Biochemist: The target is a Dim1 family protein from a flowering plant, with a thioredoxin-like fold: MSYLLPHLHSGWAVDQAILAEEERLVVIRFGHDWDETCMQMDEVLASVAETIKNFAVIYLVDITEVPDFNTMYELYDPSTVMFFFRNKHIMIDLGTGNNNKINWAMKDKQEFIDIVETVYRGARKGRGLVIAPKDYSTKYRY

The starting minibinder has 78 residues: GPSPEDEEEIKKWEKILLEAIEKGRKAAKGNKKNEKRIEFRADMYLDKFEEHKKAGKAKIFVEAKKEVLEKIIKEIEQ

Co-folded model of the target and the binder:
């Protein structure tokens, strides 16, 4: 499903994609298209992209091709989803202890949509940290 | 707060980061897209520096971001 989503191939392209959006949340999946976790996450991302297009845009970034962000955001998980609004990284409290990113393949489309809407609404109010609509502290243990 | 890598070393690395950012600003001067890009990266790096210095990673962070900024400067100057 990764082939259905736009890719950013350079640090320049990532910067321009984030800078271009004054009114929408920029959602970036960092990882590799060939990674099994990324493939599962990208299926959900592709399936919701049209539904959320009025308030969010989704991009895929290969972390080997674009290494600019790896150490700063500790992009050591197979799949990382992060949110940017008006040039700022928006944190989200998921209950996992890591507020910087979603680092697992979220399988429920509606749960992901709810997260994006929550992040968008909070970021528009000027918040750098939002609280997720659901506690994900136990999902990762299965 | 506590400063296991001492406050003087952290101030040194912050100064190096600010100098690297200023070099980027000078290279970008006169081109609006490049200027916006440098300010975007500067704001990002300054925000994240606070987090990394608390984790004892001031040096590693600044060395990595200086290298990235130098790469961006070369792209601008081409």
């Amino acid at each position: 499903m990764s082939y259905l989503l736009p890719h950013l191939h350079s640090g320049w392209a990532v910067d321009q994609a984030i800078l271009a959006e004054e009114e929408r949340l920029v959602v970036i999946r960092f990882g590799h298209d060939w990674d099994e976790t990324c493939m599962q996450m990208d299926e959900v991302l592709a399936s919701v992209a049209e539904t959320i297009k009025n308030f969010a845009v989704i991009y895929l970034v290969d972390i080997t091709e674009v290494p600019d962000f790896n150490t700063m955001y500790e992009l050591y998980d197979p799949s990382t989803v992060m949110f940017f609004f008006r040039n700022k990284h928006i944190m989200i409290d998921l209950g996992t202890g890591n507020n910087n990113k979603i680092n697992w393949a979220m399988k429920d489309k509606q749960e992901f949509i709810d997260i994006v809407e929550t992040v968008y609404r909070g970021a528009r109010k000027g918040r750098g940290l939002v609280i997720a609509p659901k506690d994900y502290s136990t999902k990762y243990r299965y | 707060g506590p400063s296991p890598e001492d406050e003087e070393e952290i101030k040194k690395w912050e100064k190096i980061l600010l100098e690297a950012i200023e070099k980027g600003r000078k290279a970008a001067k006169g081109n609006k897209k490049n200027e916006k890009r440098i300010e975007f990266r500067a704001d990002m790096y300054l925000d994240k520096f606070e987090e990394h210095k608390k984790a004892g990673k001031a040096k590693i962070f600044v060395e990595a971001k200086k290298e990235v900024l130098e790469k961006i400067i070369k792209e601008i100057e081409q």

Where do they meet?

Structural biologist: The binder's second helix runs across the target's W12, D15, I18 and L19 toward F69 and M72, while its third helix lies near the target's D68. All structures and binding changes here are computed rather than measured, reflecting how a prediction model rates each interface.

Biochemist: What does R41E/K48E/A64G/K65E do?

Structural biologist: By the model, that design is far less likely to bind than the start, and it has no reliable pose. The binder's R41 originally forms salt bridges with the target's D15 and D68. Glutamate probably repels those acids, though the accompanying substitutions could also contribute.

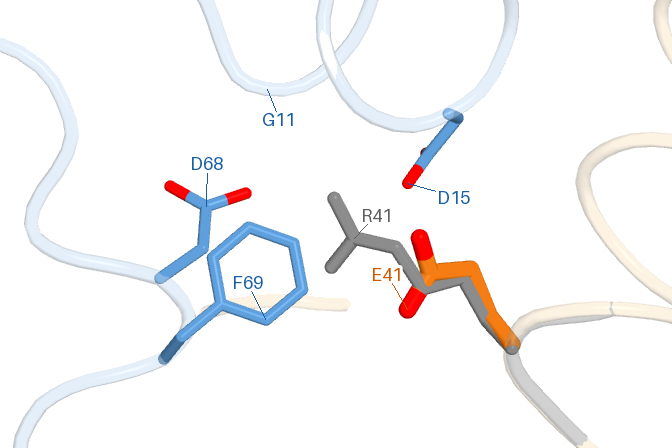
R41E laid onto the earlier pose, with the old side chain gray, the new one orange and target residues G11, D15, D68 and F69 blue. These views use one predicted model apiece and draw its polar contacts as dashes; a bond that most other predictions lack is treated as absent in the text.

Biochemist: And F40S/Y45P/E51I/A64K?

Structural biologist: Predicted binding is again far less likely, with no dependable placement. Serine removes the ring lying against the target's I18 and L19, and proline may disrupt the second helix, but their effects cannot be separated.

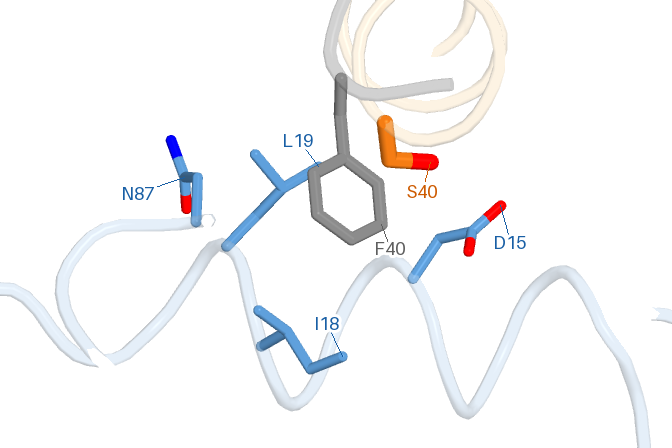
F40S overlaid on the earlier pose beside target residues D15, I18, L19 and N87.

Biochemist: What about Y45F alone?

Structural biologist: The model finds it far less likely to bind and cannot settle on a pose. The binder's Y45 rests against the target's M72, a contact that doesn't explain why losing just the hydroxyl costs so much.

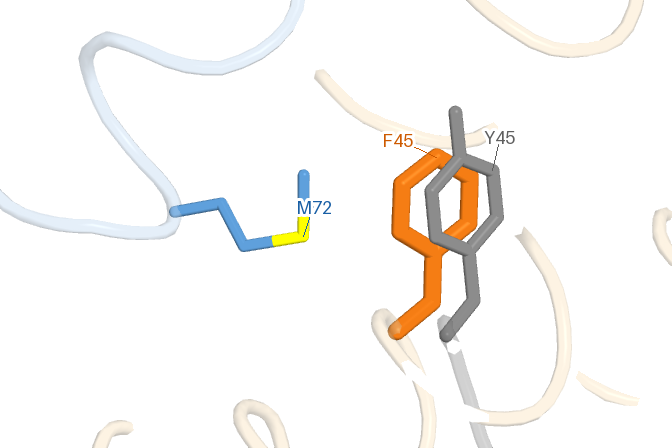
Y45F beside the target's M72.

Biochemist: How does F40L fare?

Structural biologist: It is more likely to bind, by the model, and becomes the current lead. Leucine keeps phenylalanine's contacts with the target's D15, I18, L19 and N87, while the binder's K48 gains a hydrogen bond to the target's N100. A smaller hydrophobic side chain may let the helix settle differently.

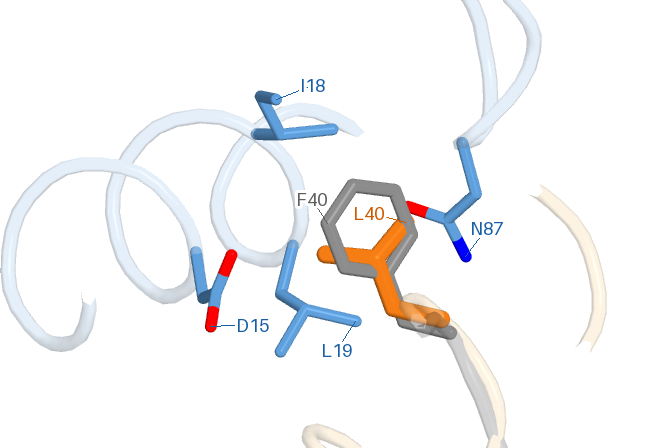
F40L among target residues D15, I18, L19 and N87.

Biochemist: What happens when R37I is added?

Structural biologist: Binding becomes far less likely in the prediction, and the pose is uncertain. The binder's R37 lies against the target's W12 and pairs with its D15. Isoleucine lacks both the reach and the charge, which probably explains the drop.

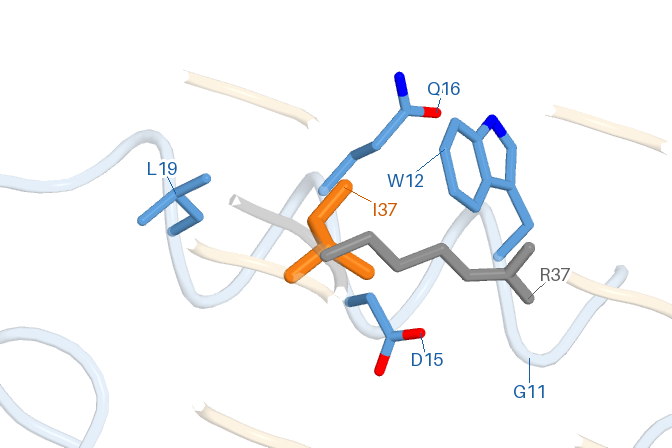
R37I near target residues W12, D15 and Q16.

Biochemist: And K33A/D47E/I60K/K65Q?

Structural biologist: The model rates this design more likely to bind, so it becomes the current lead, with F40L retained. A33 largely lets go of the target's W12, Q65 gives up a hydrogen bond to the target's D68 backbone, and E47 and K60 only graze the surface. Elsewhere, the binder's K48 and E51 gain hydrogen bonds to the target's H89 and N100, respectively. The benefit may be indirect, and no single substitution can claim it.

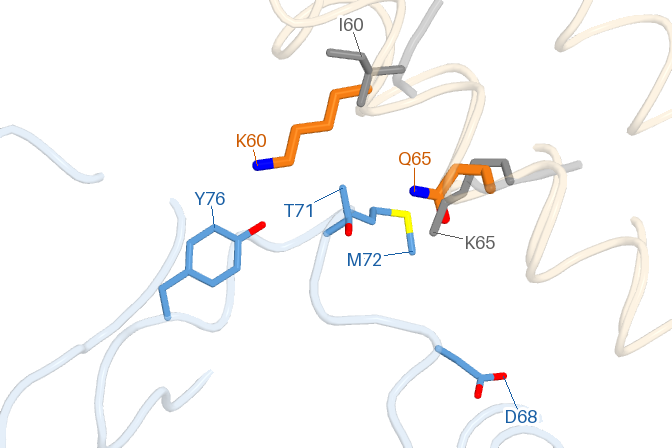
K65Q and I60K with target residues D68, T71, M72 and Y76.

Biochemist: What does the reversal L40F do now?

Structural biologist: It is about as likely to bind, by the model, so leucine stays. Phenylalanine touches the same neighbors. The binder's M44 gains packing, while its R41 loses the target's D68 and its K48 loses the target's N100. Leucine's earlier advantage apparently depends on the surrounding sequence.

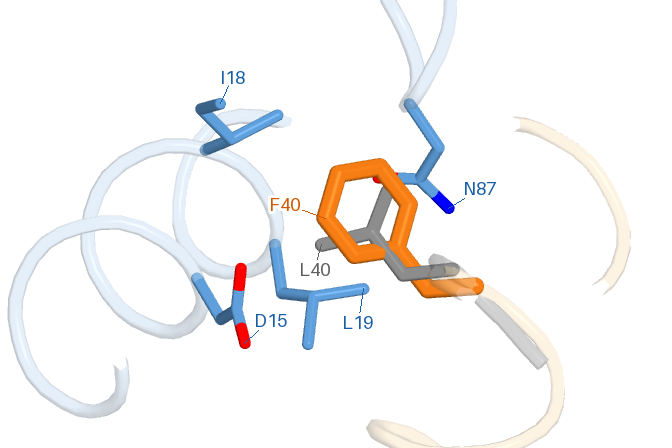
L40F among target residues D15, I18, L19 and N87.

Biochemist: What about Q65D?

Structural biologist: The predicted chance of binding hardly moves. Either side chain only brushes the target's D68, T71 and M72 from the third helix, which may be why the charge is tolerated. Q65 stays.

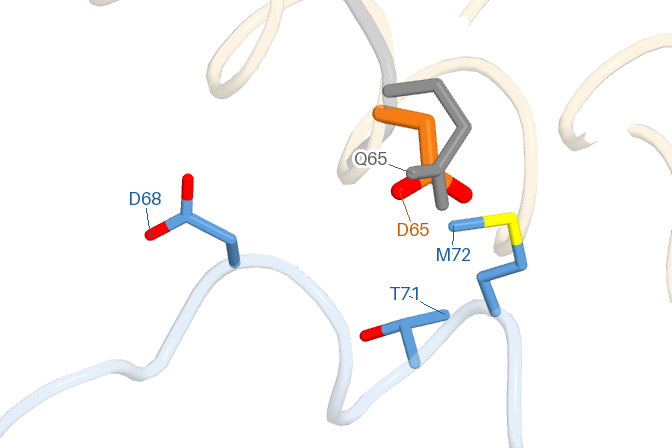
Q65D beside target residues D68, T71 and M72.

Biochemist: And L40E?

Structural biologist: That makes binding far less likely, by the model. Glutamate hydrogen-bonds to the target's N87 and still touches L19, but loses D15 and I18. A negative charge seems poorly suited to a hydrophobic patch bordered by an acid.

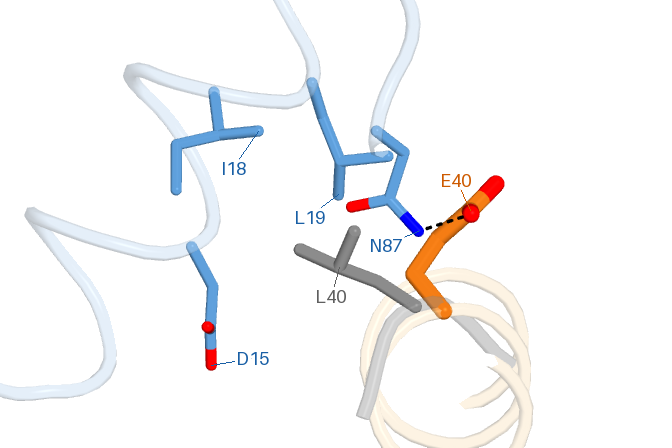
L40E with target residues D15, I18, L19 and N87.

Biochemist: How does R37N/M44A/H52F/F61Y compare?

Structural biologist: It is predicted to be far less likely to bind than the current lead. N37 trades the salt bridge with the target's D15 for a hydrogen bond to its Q16. The binder's A44, F52 and Y61 all still touch the target's M72, but F52 cannot make histidine's hydrogen bond to that backbone. Either lost polar contact could matter, as could the smaller side chain at 44.

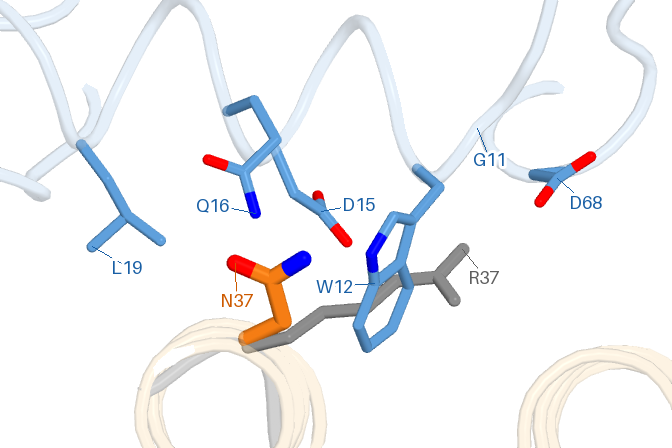
R37N near target residues W12, D15 and Q16.

Biochemist: What does K36A change?

Structural biologist: Modelled binding is about equally likely, and the substitution is not kept. Alanine still touches the target's L19, suggesting that this contact needs neither lysine's length nor its charge.

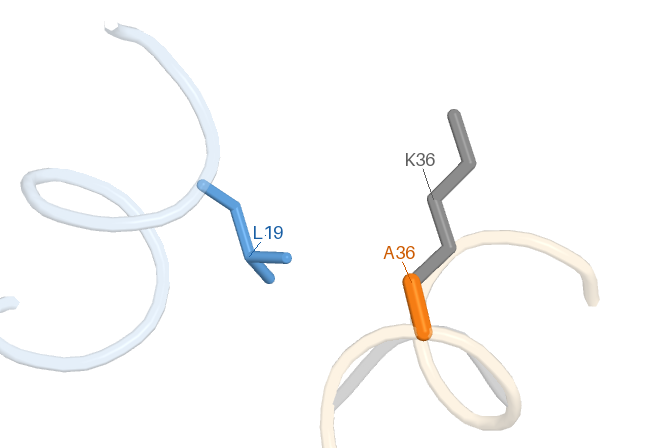
K36A beside the target's L19.

Biochemist: And L40N?

Structural biologist: The model judges it less likely to bind. Asparagine keeps contact with the target's N87 but leaves D15, I18 and L19. It is close to leucine in size, so its polarity is the likelier problem.

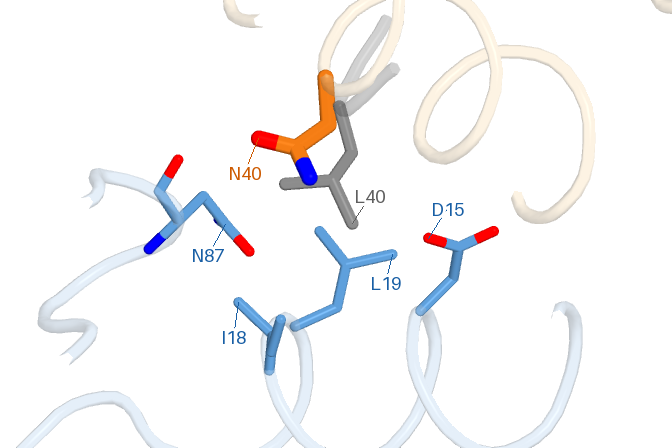
L40N with target residues D15, I18, L19 and N87.

Biochemist: What about N34Q/L40V/E51V/K60L?

Structural biologist: This design is also less likely to bind, by the model. Q34 gains contact with the target's W12, and L60 remains peripheral. However, the shorter V40 reaches only the target's N87, and V51 loses the hydrogen bond to its N100. Those losses plausibly outweigh the gain, though neither is isolated.

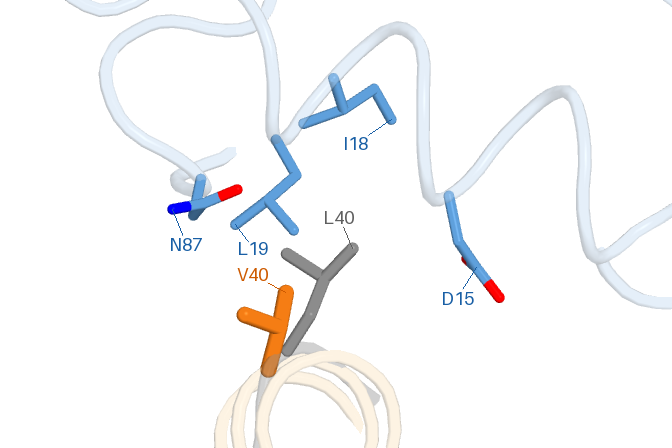
L40V among target residues D15, I18, L19 and N87.

Biochemist: What if E47D restores the aspartate?

Structural biologist: The prediction is essentially unchanged, and E47 stays. Glutamate only skims the target's H89 and aspartate makes no lasting contact, so the extra length seems to add little.

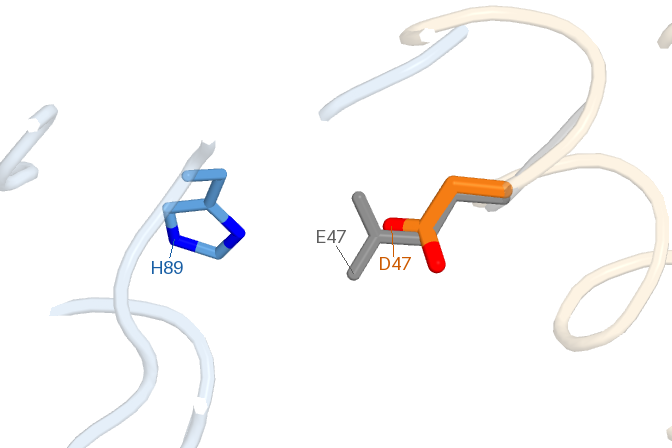
E47D near the target's H89.

Biochemist: And L40R/E47N/K57Q/Q65E?

Structural biologist: Binding is far less likely, according to the model. R40 adds a salt bridge to the target's D15, and E65 hydrogen-bonds to its M72 backbone. But Q57 loses the salt bridge to the target's E74, and the binder's K48 parts from the target's H89. Those losses, or a charge on the hydrophobic patch, may cost more than the new bonds provide.

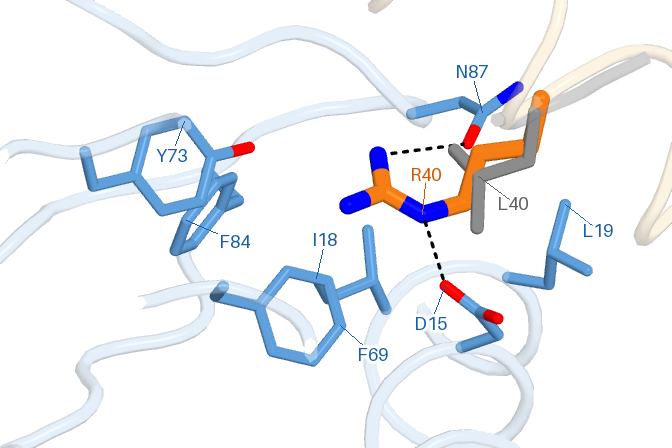
L40R with target residues including D15, I18, L19 and N87.

Biochemist: How does K36D fare?

Structural biologist: It comes out about as likely to bind in the model, so K36 remains. Aspartate still contacts the target's L19, which suggests, as alanine does, that charge matters little here.

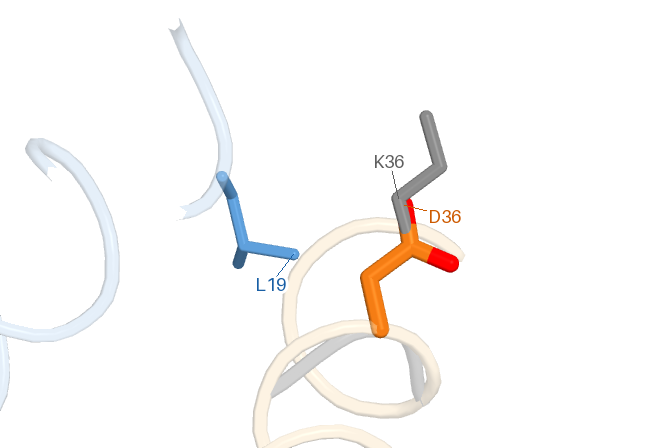
K36D beside the target's L19.

Biochemist: And K60N?

Structural biologist: The predicted likelihood of binding holds steady, and K60 stays. Lysine lightly touches the target's T71 and Y76, and asparagine only T71, so there is probably little to lose.

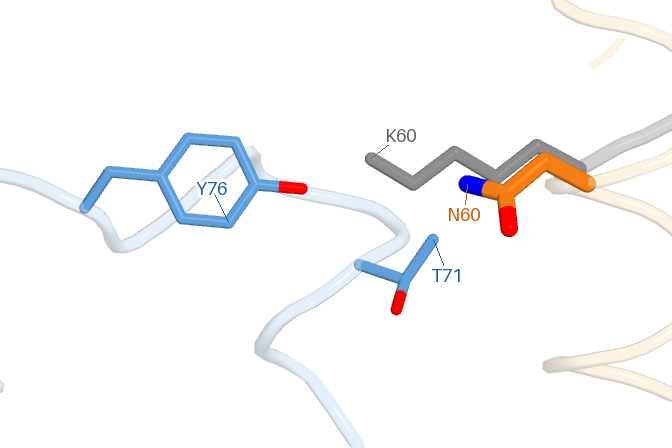
K60N near target residues T71 and Y76.

Biochemist: Which design is best overall?

Structural biologist: The one carrying K33A/F40L/D47E/I60K/K65Q, which has a confidently predicted interface and is far more likely to bind than the start, by the model: GPSPEDEEEIKKWEKILLEAIEKGRKAAKGNKANEKRIELRADMYLEKFEEHKKAGKAKKFVEAQKEVLEKIIKEIEQ

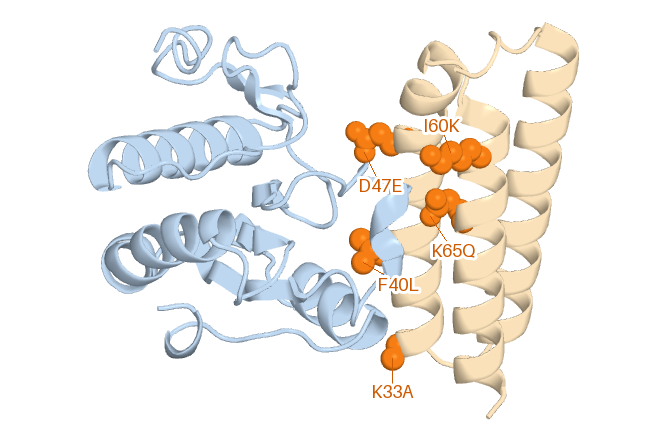
The final complex, with the target pale blue, the binder pale orange and side chains that differ from the start as orange spheres.

Biochemist: So what does this target want from a binder?

Structural biologist: The predictions favor leucine or phenylalanine at binder position 40, against the target's I18 and L19. They favor arginine at 37 for the target's W12 and D15, and probably at 41 for its D15 and D68. Around the target's M72, they favor tyrosine at 45, accompanied by the binder's M44, H52 and F61. The binder's K48, E51 and K57 add polar links to the target's H89, N100 and E74, though among these contacts only positions 37, 40 and 45 are supported by single substitutions.

Binder positions 36, 47, 60 and 65 tolerate the single changes tried. The predictions argue against polar or charged residues at 40, giving up arginine at 37, removing the hydroxyl at 45 and, more tentatively, putting an acid at 41 or a proline in the second helix.